Mutating a minibinder against a ferritin/DPS domain protein

The surface this binder covers is largely helical, with aromatic side chains lying among charged and polar ones. It belongs to a ferritin/DPS domain-containing protein from Alphaproteobacteria.

Target sequence: MPQNFVPFLSENARTEMIGVLNDRLADTIDLSHAVKQAHWNLKGTGFIGVHELLDDVTAHLREGSDMMAERVAMMGGLAQGTTQTVAEKSSLEPYPTELVSVEDHVQALVSRFNDYTVKLRQAMEAADEAGDEDTADLLTEVSRNAEKDAWFIGSNSAKAA

Starting sequence of the 75-residue binder: SDEEREEFLARSQEVFREFMAELREEEGLDDEEYRKIFKEAGDLFYDLMLEYGEDFEDEEFIERAKAAYRERFGQ

Predicted starting complex, target first:
């Protein structure tokens, strides 16, 4: 069995947190792909700088995925982040593959970010209930970054108001 | 609450767009200059809105945010 470096959590709490973190890891990786899809394909007029903004957003999601995966490993679990796993396990709506305009990409991204942050808050609540303060803390940081990124993305839409 | 957070985010986006438009016009920014400041101005604005957004009406908040931007990044 993998080595557990978090001995003050019960076995049941550890098992639950590994599951919660792997579920959100799949969502995080899926969302990072959606952001890059938008980054590669958006065209036309809109808020100047959306293209560069999305690179920053991708970096934030990548950092969040590392935090989740490393926490899973510290608990003696296996982080699950392959493309096939993400495609099977992500809870997010599939990202449309035909979008071009800045506005369409902004709306599709904001929709997925809103769902993602709801899932993160649910995971934070589960971590609090399990007594896993460190998992709750890392999920809080990921959630704060995602909420601000969604705010930035949404600020590039005339219809977001 | 979730409703209060939603209202905050919606309001802050509307006020931010007006803040950026006024800043762009007043500073005479072309597209490249605007793009370069967008993240820094946005970071500053977001933090100010979280801390002081309920203290001021939108118009006064925008003026204070522009002053803060110029103090930190101006000249």
């Amino acid at each position: 069995m993998p080595q557990n470096f978090v001995p003050f959590l019960s076995e049941n709490a550890r098992t639950e947190m590994i599951g919660v973190l792997n579920d959100r890891l799949a969502d995080t990786i899926d969302l990072s792909h959606a952001v890059k899809q938008a980054h590669w394909n958006l065209k036309g007029t809109g808020f100047i700088g959306v293209h560069e903004l999305l690179d920053d957003v991708t970096a934030h999601l990548r950092e969040g995925s590392d935090m989740m995966a490393e926490r899973v490993a510290m608990m003696g679990g296996l982080a699950q982040g392959t493309t096939q796993t993400v495609a099977e396990k992500s809870s997010l709506e599939p990202y449309p593959t035909e979008l071009v305009s800045v506005e369409d990409h902004v709306q599709a991204l904001v929709s997925r970010f809103n769902d993602y942050t709801v899932k993160l808050r649910q995971a934070m609540e589960a971590a609090d209930e399990a007594g896993d303060e460190d998992t709750a803390d890392l999920l809080t940081e990921v959630s704060r970054n995602a909420e601000k990124d969604a705010w930035f993305i949404g600020s590039n839409s005339a219809k977001a108001a | 609450s979730d409703e209060e957070r939603e209202e905050f985010l919606a309001r802050s986006q509307e006020v931010f767009r007006e803040f950026m438009a006024e800043l762009r016009e007043e500073e005479g920014l072309d597209d490249e200059e605007y793009r370069k400041i967008f993240k820094e101005a946005g970071d500053l604005f977001y933090d100010l809105m979280l801390e002081y957004g309920e203290d001021f009406e939108d118009e006064e908040f925008i003026e204070r945010a522009k002053a803060a931007y110029r103090e930190r990044f101006g000249q």

All structures and outcomes here are computed predictions for the interface, not measurements.

At the start, L9, S12, Q13 and F16 of the binder's first helix and F45 and Y46 of its second surround target W151. Binder F38 rests against target F152, while binder R5 and D43 form salt bridges with target E147 and K148, respectively. Each variant is made from the template, the best binder so far, and compared with it.

Would E14G+D43Q be likely to compromise the binder's hold on the target?

Prediction: Unlikely; the hold probably stays about the same, and the template is unchanged. Binder position 14, in the first helix, has no steady target contact either way. In the second helix, Q43 trades the salt bridge to target K148 for a hydrogen bond and leaves target F152. A new salt bridge between binder K39 and target D56 may offset this.

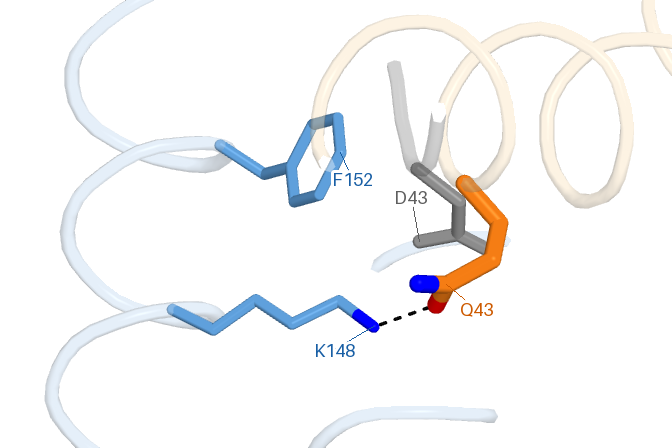
D43Q with target K148 and F152, showing the old side chain in gray, the new one in orange and target residues in blue. These views use one predicted model apiece and draw its polar contacts as dashes; the text counts only contacts that most of the models share.

Would Q13A+Y46R bind any differently from the template?

Prediction: Yes, far more weakly, with no reliable bound arrangement. Binder Q13 hydrogen-bonds to the backbone of target W151, and binder Y46 lies against target K148 and W151. Alanine cannot make that bond, and arginine would bring positive charge beside a lysine. Either mutation could be responsible.

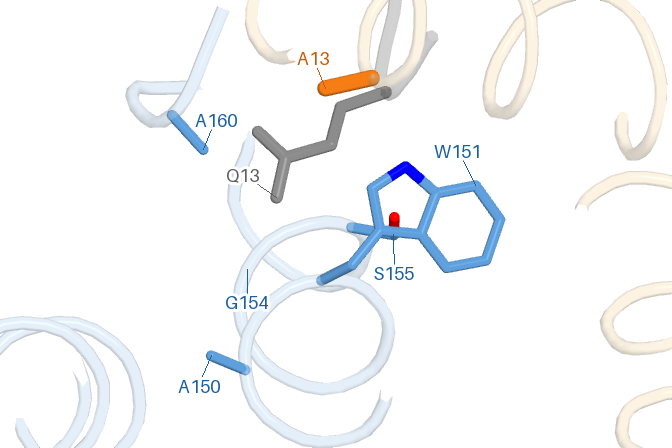
Q13A, laid onto the template's pose, with target W151, G154 and S155.

How would binding shift if the binder took on S12I+F38A?

Prediction: It would likely weaken greatly, and the binder's placement becomes uncertain. Isoleucine lacks the hydroxyl through which binder S12 hydrogen-bonds to target W151, while alanine removes the ring that meets target F152. Both helices change together, so their shares of the loss cannot be separated.

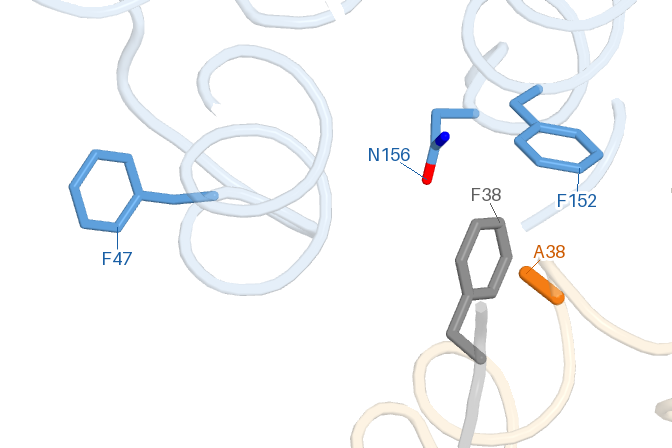
F38A with target F47, F152 and N156.

How does binding shift, if at all, with Q13E+R35K?

Prediction: It shifts sharply downward, leaving no dependable model of the complex. Glutamate resembles glutamine in shape but cannot donate a hydrogen bond to the backbone of target W151. Lysine keeps the charge of binder R35, in the second helix, but may fit differently against target I48. The lost donor is a plausible cause, though it is not isolated.

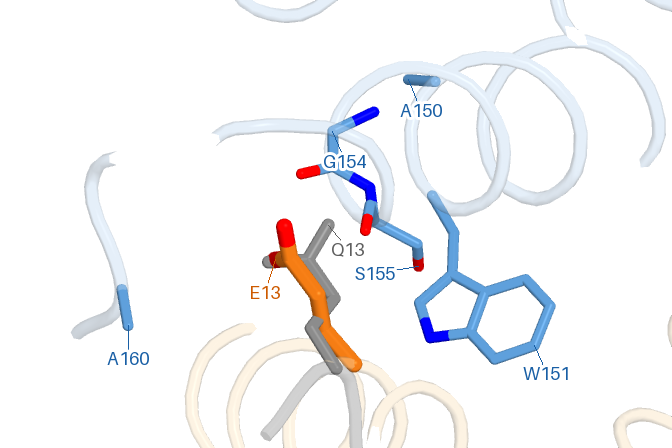
Q13E with target A150, W151 and G154.

Is there any binding benefit from R35S+G42W?

Prediction: None; the pair is a large liability, and no convincing pose emerges. Serine shortens the side chain that reaches target I48. Binder G42, in the second helix, only grazes target W151 and F152, and there may be no room for a tryptophan so near those rings.

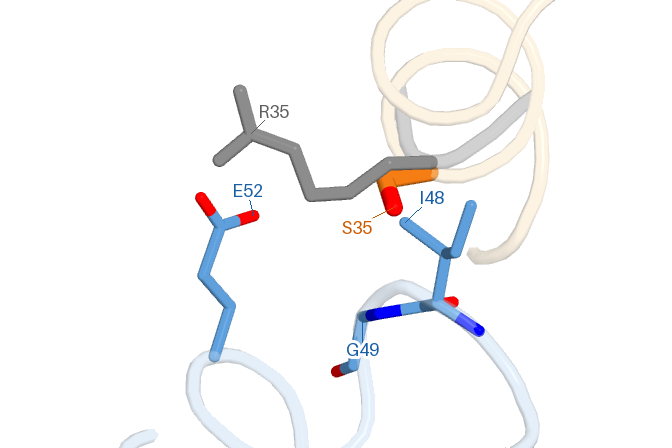
R35S, laid onto the template's pose, with target I48, G49 and E52.

Would Y46D be likely to loosen the binder's hold?

Prediction: Yes, severely, to the point that the binder cannot be placed with confidence. Tyrosine offers a broad surface to target K148 and W151. Aspartate could in principle attract the lysine, but it is probably too small and polar to replace that packing.

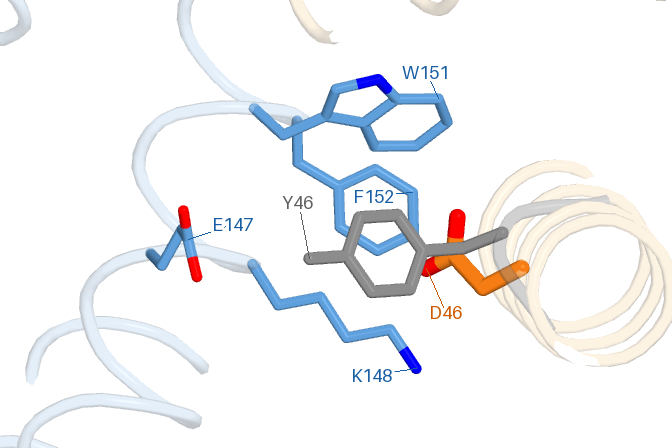
Y46D, laid onto the template's pose, with target E147, K148, W151 and F152.

Would E40R leave the binder binding any differently?

Prediction: Yes, more strongly, and this variant becomes the template. Neither side chain at this second-helix position contacts the target steadily. Elsewhere, binder R17 now hydrogen-bonds to the backbone of target S155, in place of target S157. The contacts do not clearly explain the gain.

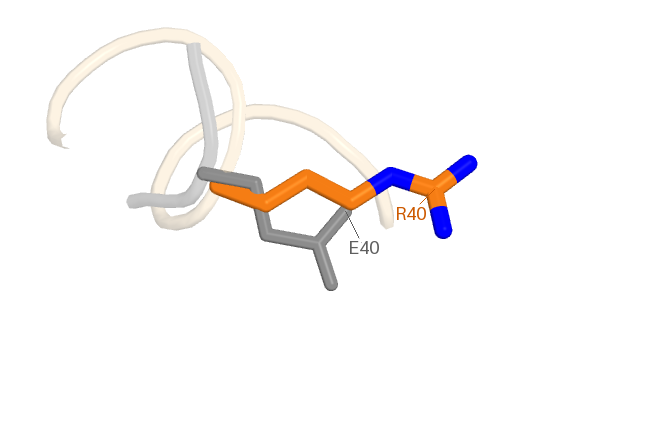
E40R, with no target residue close enough to be drawn.

How would binding shift if the binder took on R17K?

Prediction: It would probably change little, so R17 stays. Lysine gives up the backbone hydrogen bond to target S155, but rests against that residue and bonds to the backbone of target S157. Either long, positive side chain seems to suit this part of the first helix.

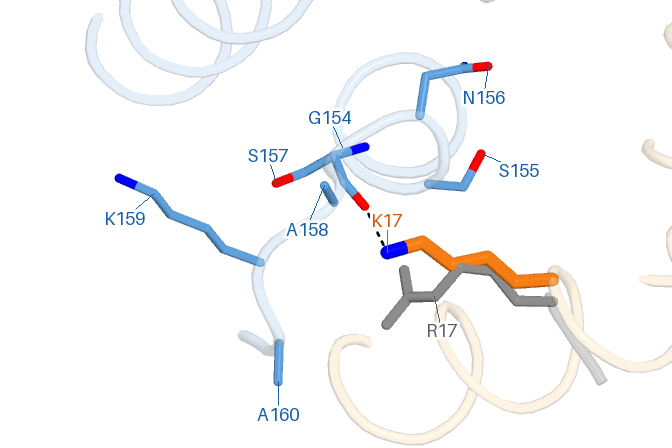
R17K with target G154 through A160.

Which way does binding move, if at all, with G42M?

Prediction: It moves far downward, with no trustworthy bound pose. Glycine has no side chain and just brushes target W151 and F152. Its small size probably lets the second helix approach closely, which would also fit the loss with R35S+G42W.

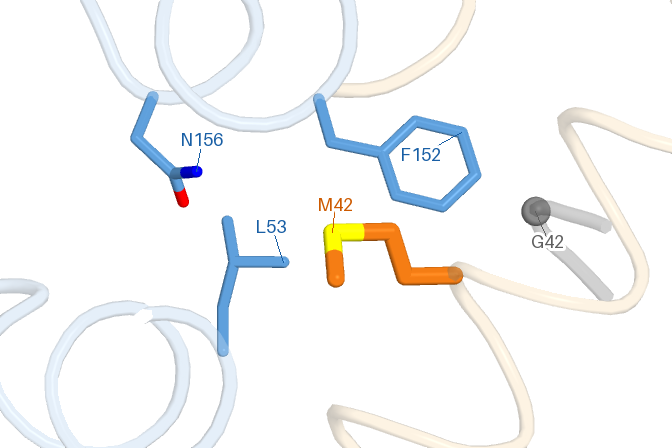
G42M with target L53, F152 and N156.

Does Q13M+R17K bring any binding benefit?

Prediction: No benefit and no harm, so neither mutation is kept. Methionine loses the backbone hydrogen bond to target W151, but still lies against target W151 and G154 and reaches target A161. Binder K17 behaves as it does alone. The bond at position 13 therefore seems dispensable when a long, uncharged side chain fills the space, a description that fits neither alanine nor glutamate.

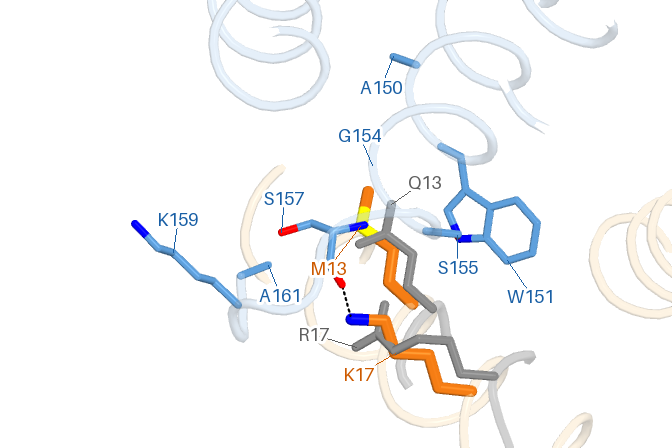
Q13M+R17K with target W151, G154, S155, S157 and A161.

Would E6F be likely to compromise the hold on the target?

Prediction: Unlikely; the hold would probably tighten, and E6F joins E40R in the template. Binder E6, in the first helix, has no steady partner, whereas phenylalanine settles against target N114 and V118. Binder D2 also meets target V118. This added packing apparently outweighs the loss of binder R17's hydrogen bond and of contacts from binder D31 and Y34 to target I48.

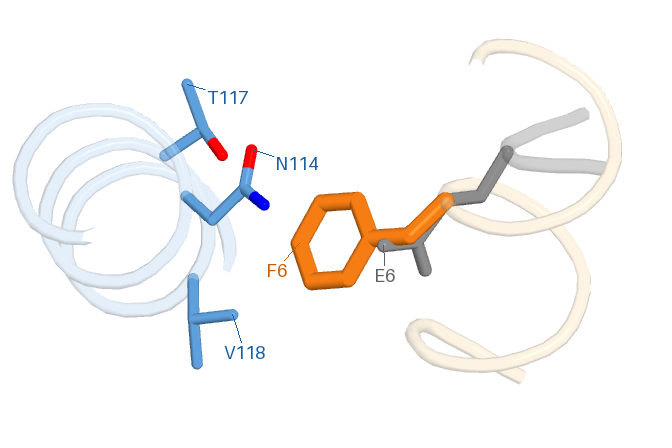
E6F with target N114, T117 and V118.

Would F16I bind any differently from the template?

Prediction: Yes, much more weakly, and where the binder sits becomes unclear. The ring of binder F16 lies against target W151 and S155. Isoleucine is also hydrophobic, but shorter and branched near the backbone, so this site appears to need the ring's reach or flat shape.

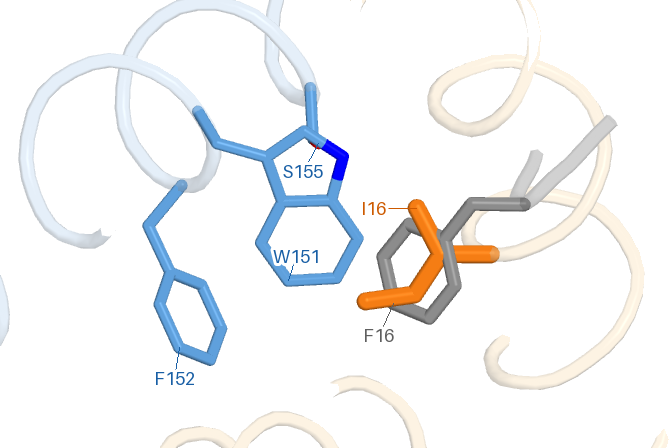
F16I with target W151, F152 and S155.

How would binding respond if the binder took on R35P?

Prediction: It would probably stay about level, and R35 is retained. Arginine leans on target I48, while proline only skims target G49. Proline often disturbs helices, yet is tolerated here, suggesting that position 35 contributes little. That points toward Q13E and G42W as the likelier causes of loss in the earlier pairs.

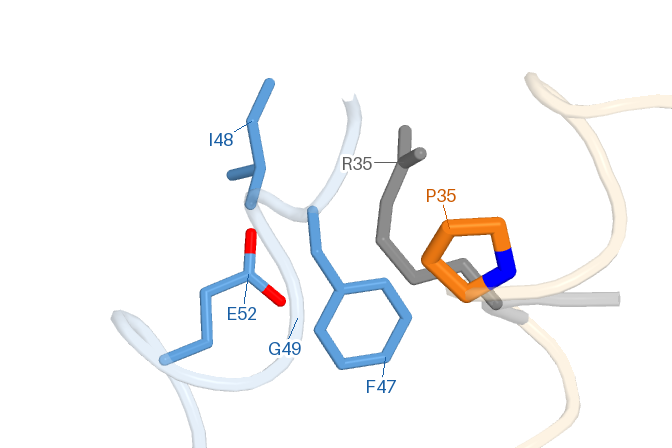
R35P with target F47, I48, G49 and E52.

How does binding shift, if at all, with Y46Q?

Prediction: It shifts steeply downward. Glutamine still touches target W151 but loses tyrosine's contact with target K148. Since a neutral replacement fares badly, as aspartate does, the missing aromatic surface is a better explanation than charge alone.

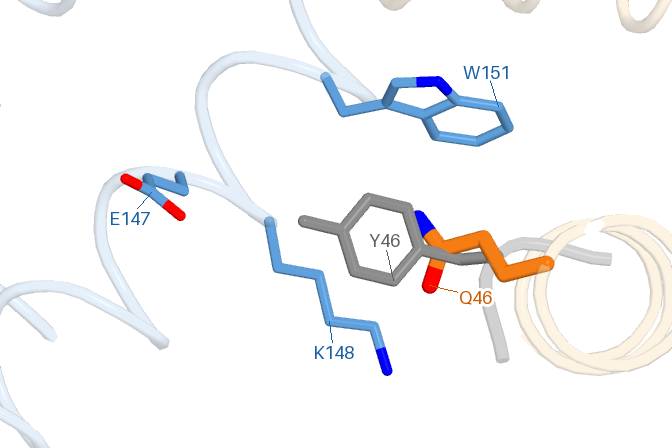
Y46Q with target E147, K148 and W151.

Is there any binding benefit from L9R+Y34E?

Prediction: Yes, a benefit is expected, and both mutations enter the template. Leucine lies against target E147 and W151; arginine keeps the tryptophan contact and adds a hydrogen bond to target N114. Its charge may also suit nearby target E147. Binder position 34, in the second helix, has no steady contact before or after, so L9R is the likelier contributor, although the pair does not prove it.

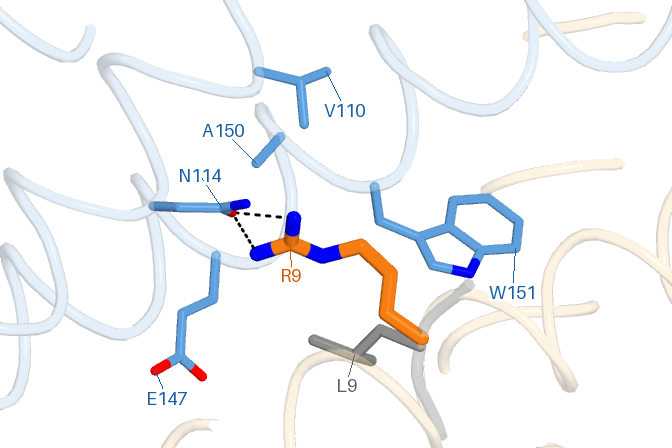
L9R with target N114, E147 and W151.

Would R9E+F38Y be likely to weaken the binder's hold?

Prediction: Yes, by a large margin. Glutamate stays against target W151 but loses the hydrogen bond to target N114 and puts negative charge near target E147. Binder Y38 keeps phenylalanine's contact with target F152 but not with target K159. Repulsion is a reasonable explanation, though the added hydroxyl may also matter.

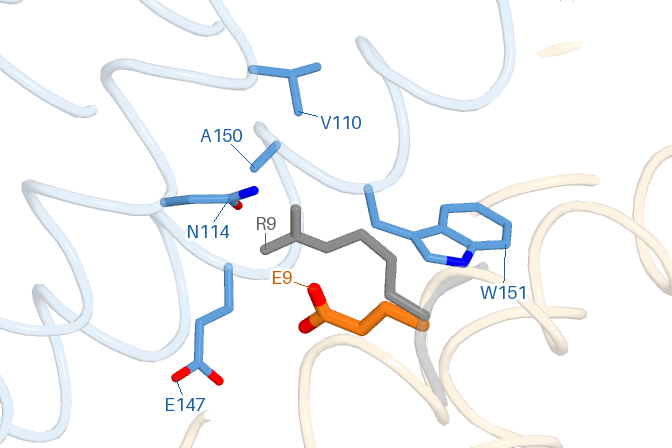
R9E with target N114, E147 and W151.

Would R17K+D43S leave the binder binding any differently?

Prediction: No, essentially no differently, and the template stands. Lysine exchanges arginine's contact with target A158 for packing against target S155 and a backbone hydrogen bond to target S157. Serine replaces the salt bridge to target K148 with a hydrogen bond. New salt bridges, from binder D47 to target K148 and binder K39 to target D56, may compensate.

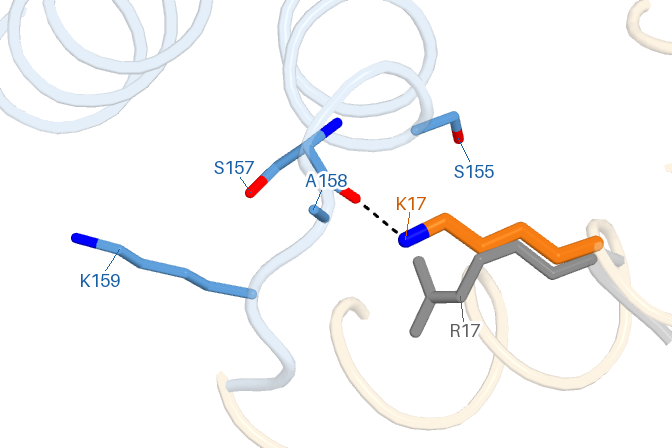
R17K with target S155, S157, A158 and K159.

How would binding shift if the binder took on R9L+R17Q?

Prediction: It would likely weaken. Leucine again meets target E147 and W151 but cannot hydrogen-bond to target N114. Glutamine preserves the contact with target A158, although it removes a positive charge. With binder E34 still present, the result supports a role for R9 without excluding a cost from R17Q.

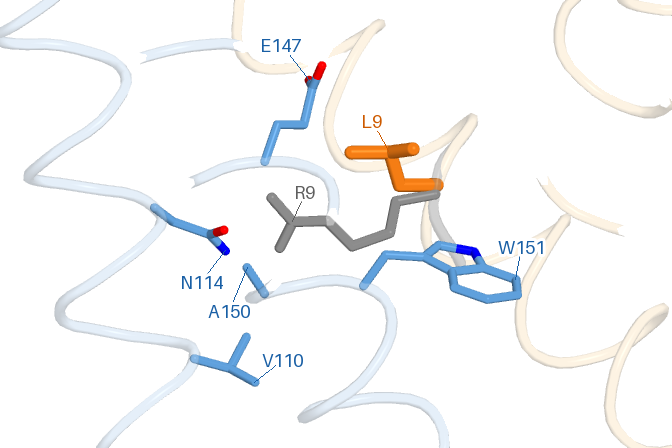
R9L with target N114, E147 and W151.

Which way does binding move, if at all, with F6Y?

Prediction: It hardly moves, so F6 stays. Tyrosine keeps the contact with target N114 but not with target V118. Binder D2 also leaves target V118 and forms a salt bridge with target R121, which may balance the change. Either ring seems acceptable here.

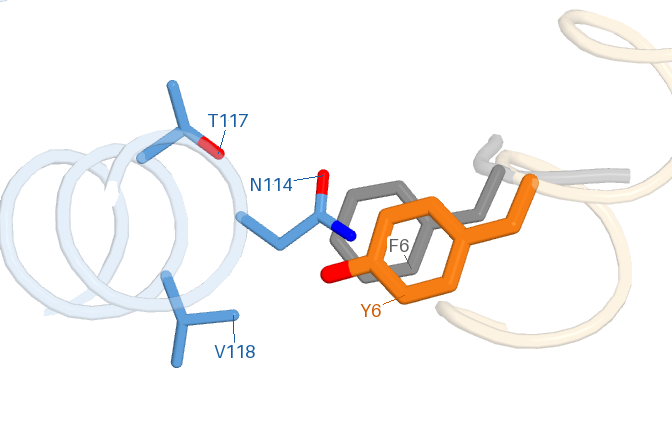
F6Y with target N114, T117 and V118.

The best design overall carries E6F+L9R+Y34E+E40R. It is predicted to bind far better than the starting binder, and its interface is modelled with confidence.

Final sequence: SDEERFEFRARSQEVFREFMAELREEEGLDDEEERKIFKRAGDLFYDLMLEYGEDFEDEEFIERAKAAYRERFGQ

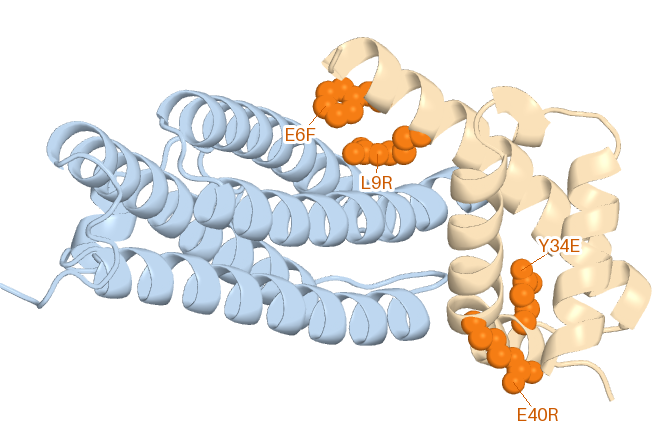
The whole final complex, with the target in pale blue, the binder in pale orange and the side chains that differ from the start as orange spheres.

The predictions favor a binder that closely encloses target W151 and F152. The clearest requirements are aromatic rings at binder positions 16 and 46 and the small size of glycine at 42. Binder S12 and F38 are worth preserving, though they are only changed in pairs, and position 13 appears to want a long, uncharged side chain such as glutamine or methionine.

Around that core, the predictions favor a ring at binder position 6 against target N114, and probably arginine at 9, reaching target N114 and W151. Arginine at binder position 40 helps for reasons the contacts leave open. There is more freedom at binder position 17, which accepts lysine, at 35, which accepts proline, and at 43, where neutral polar residues can still bond to target K148. The changes to avoid, on these predictions, are removing the ring at binder position 16 or 46, adding bulk at 42 and, less certainly, placing negative charge at 9 or 13.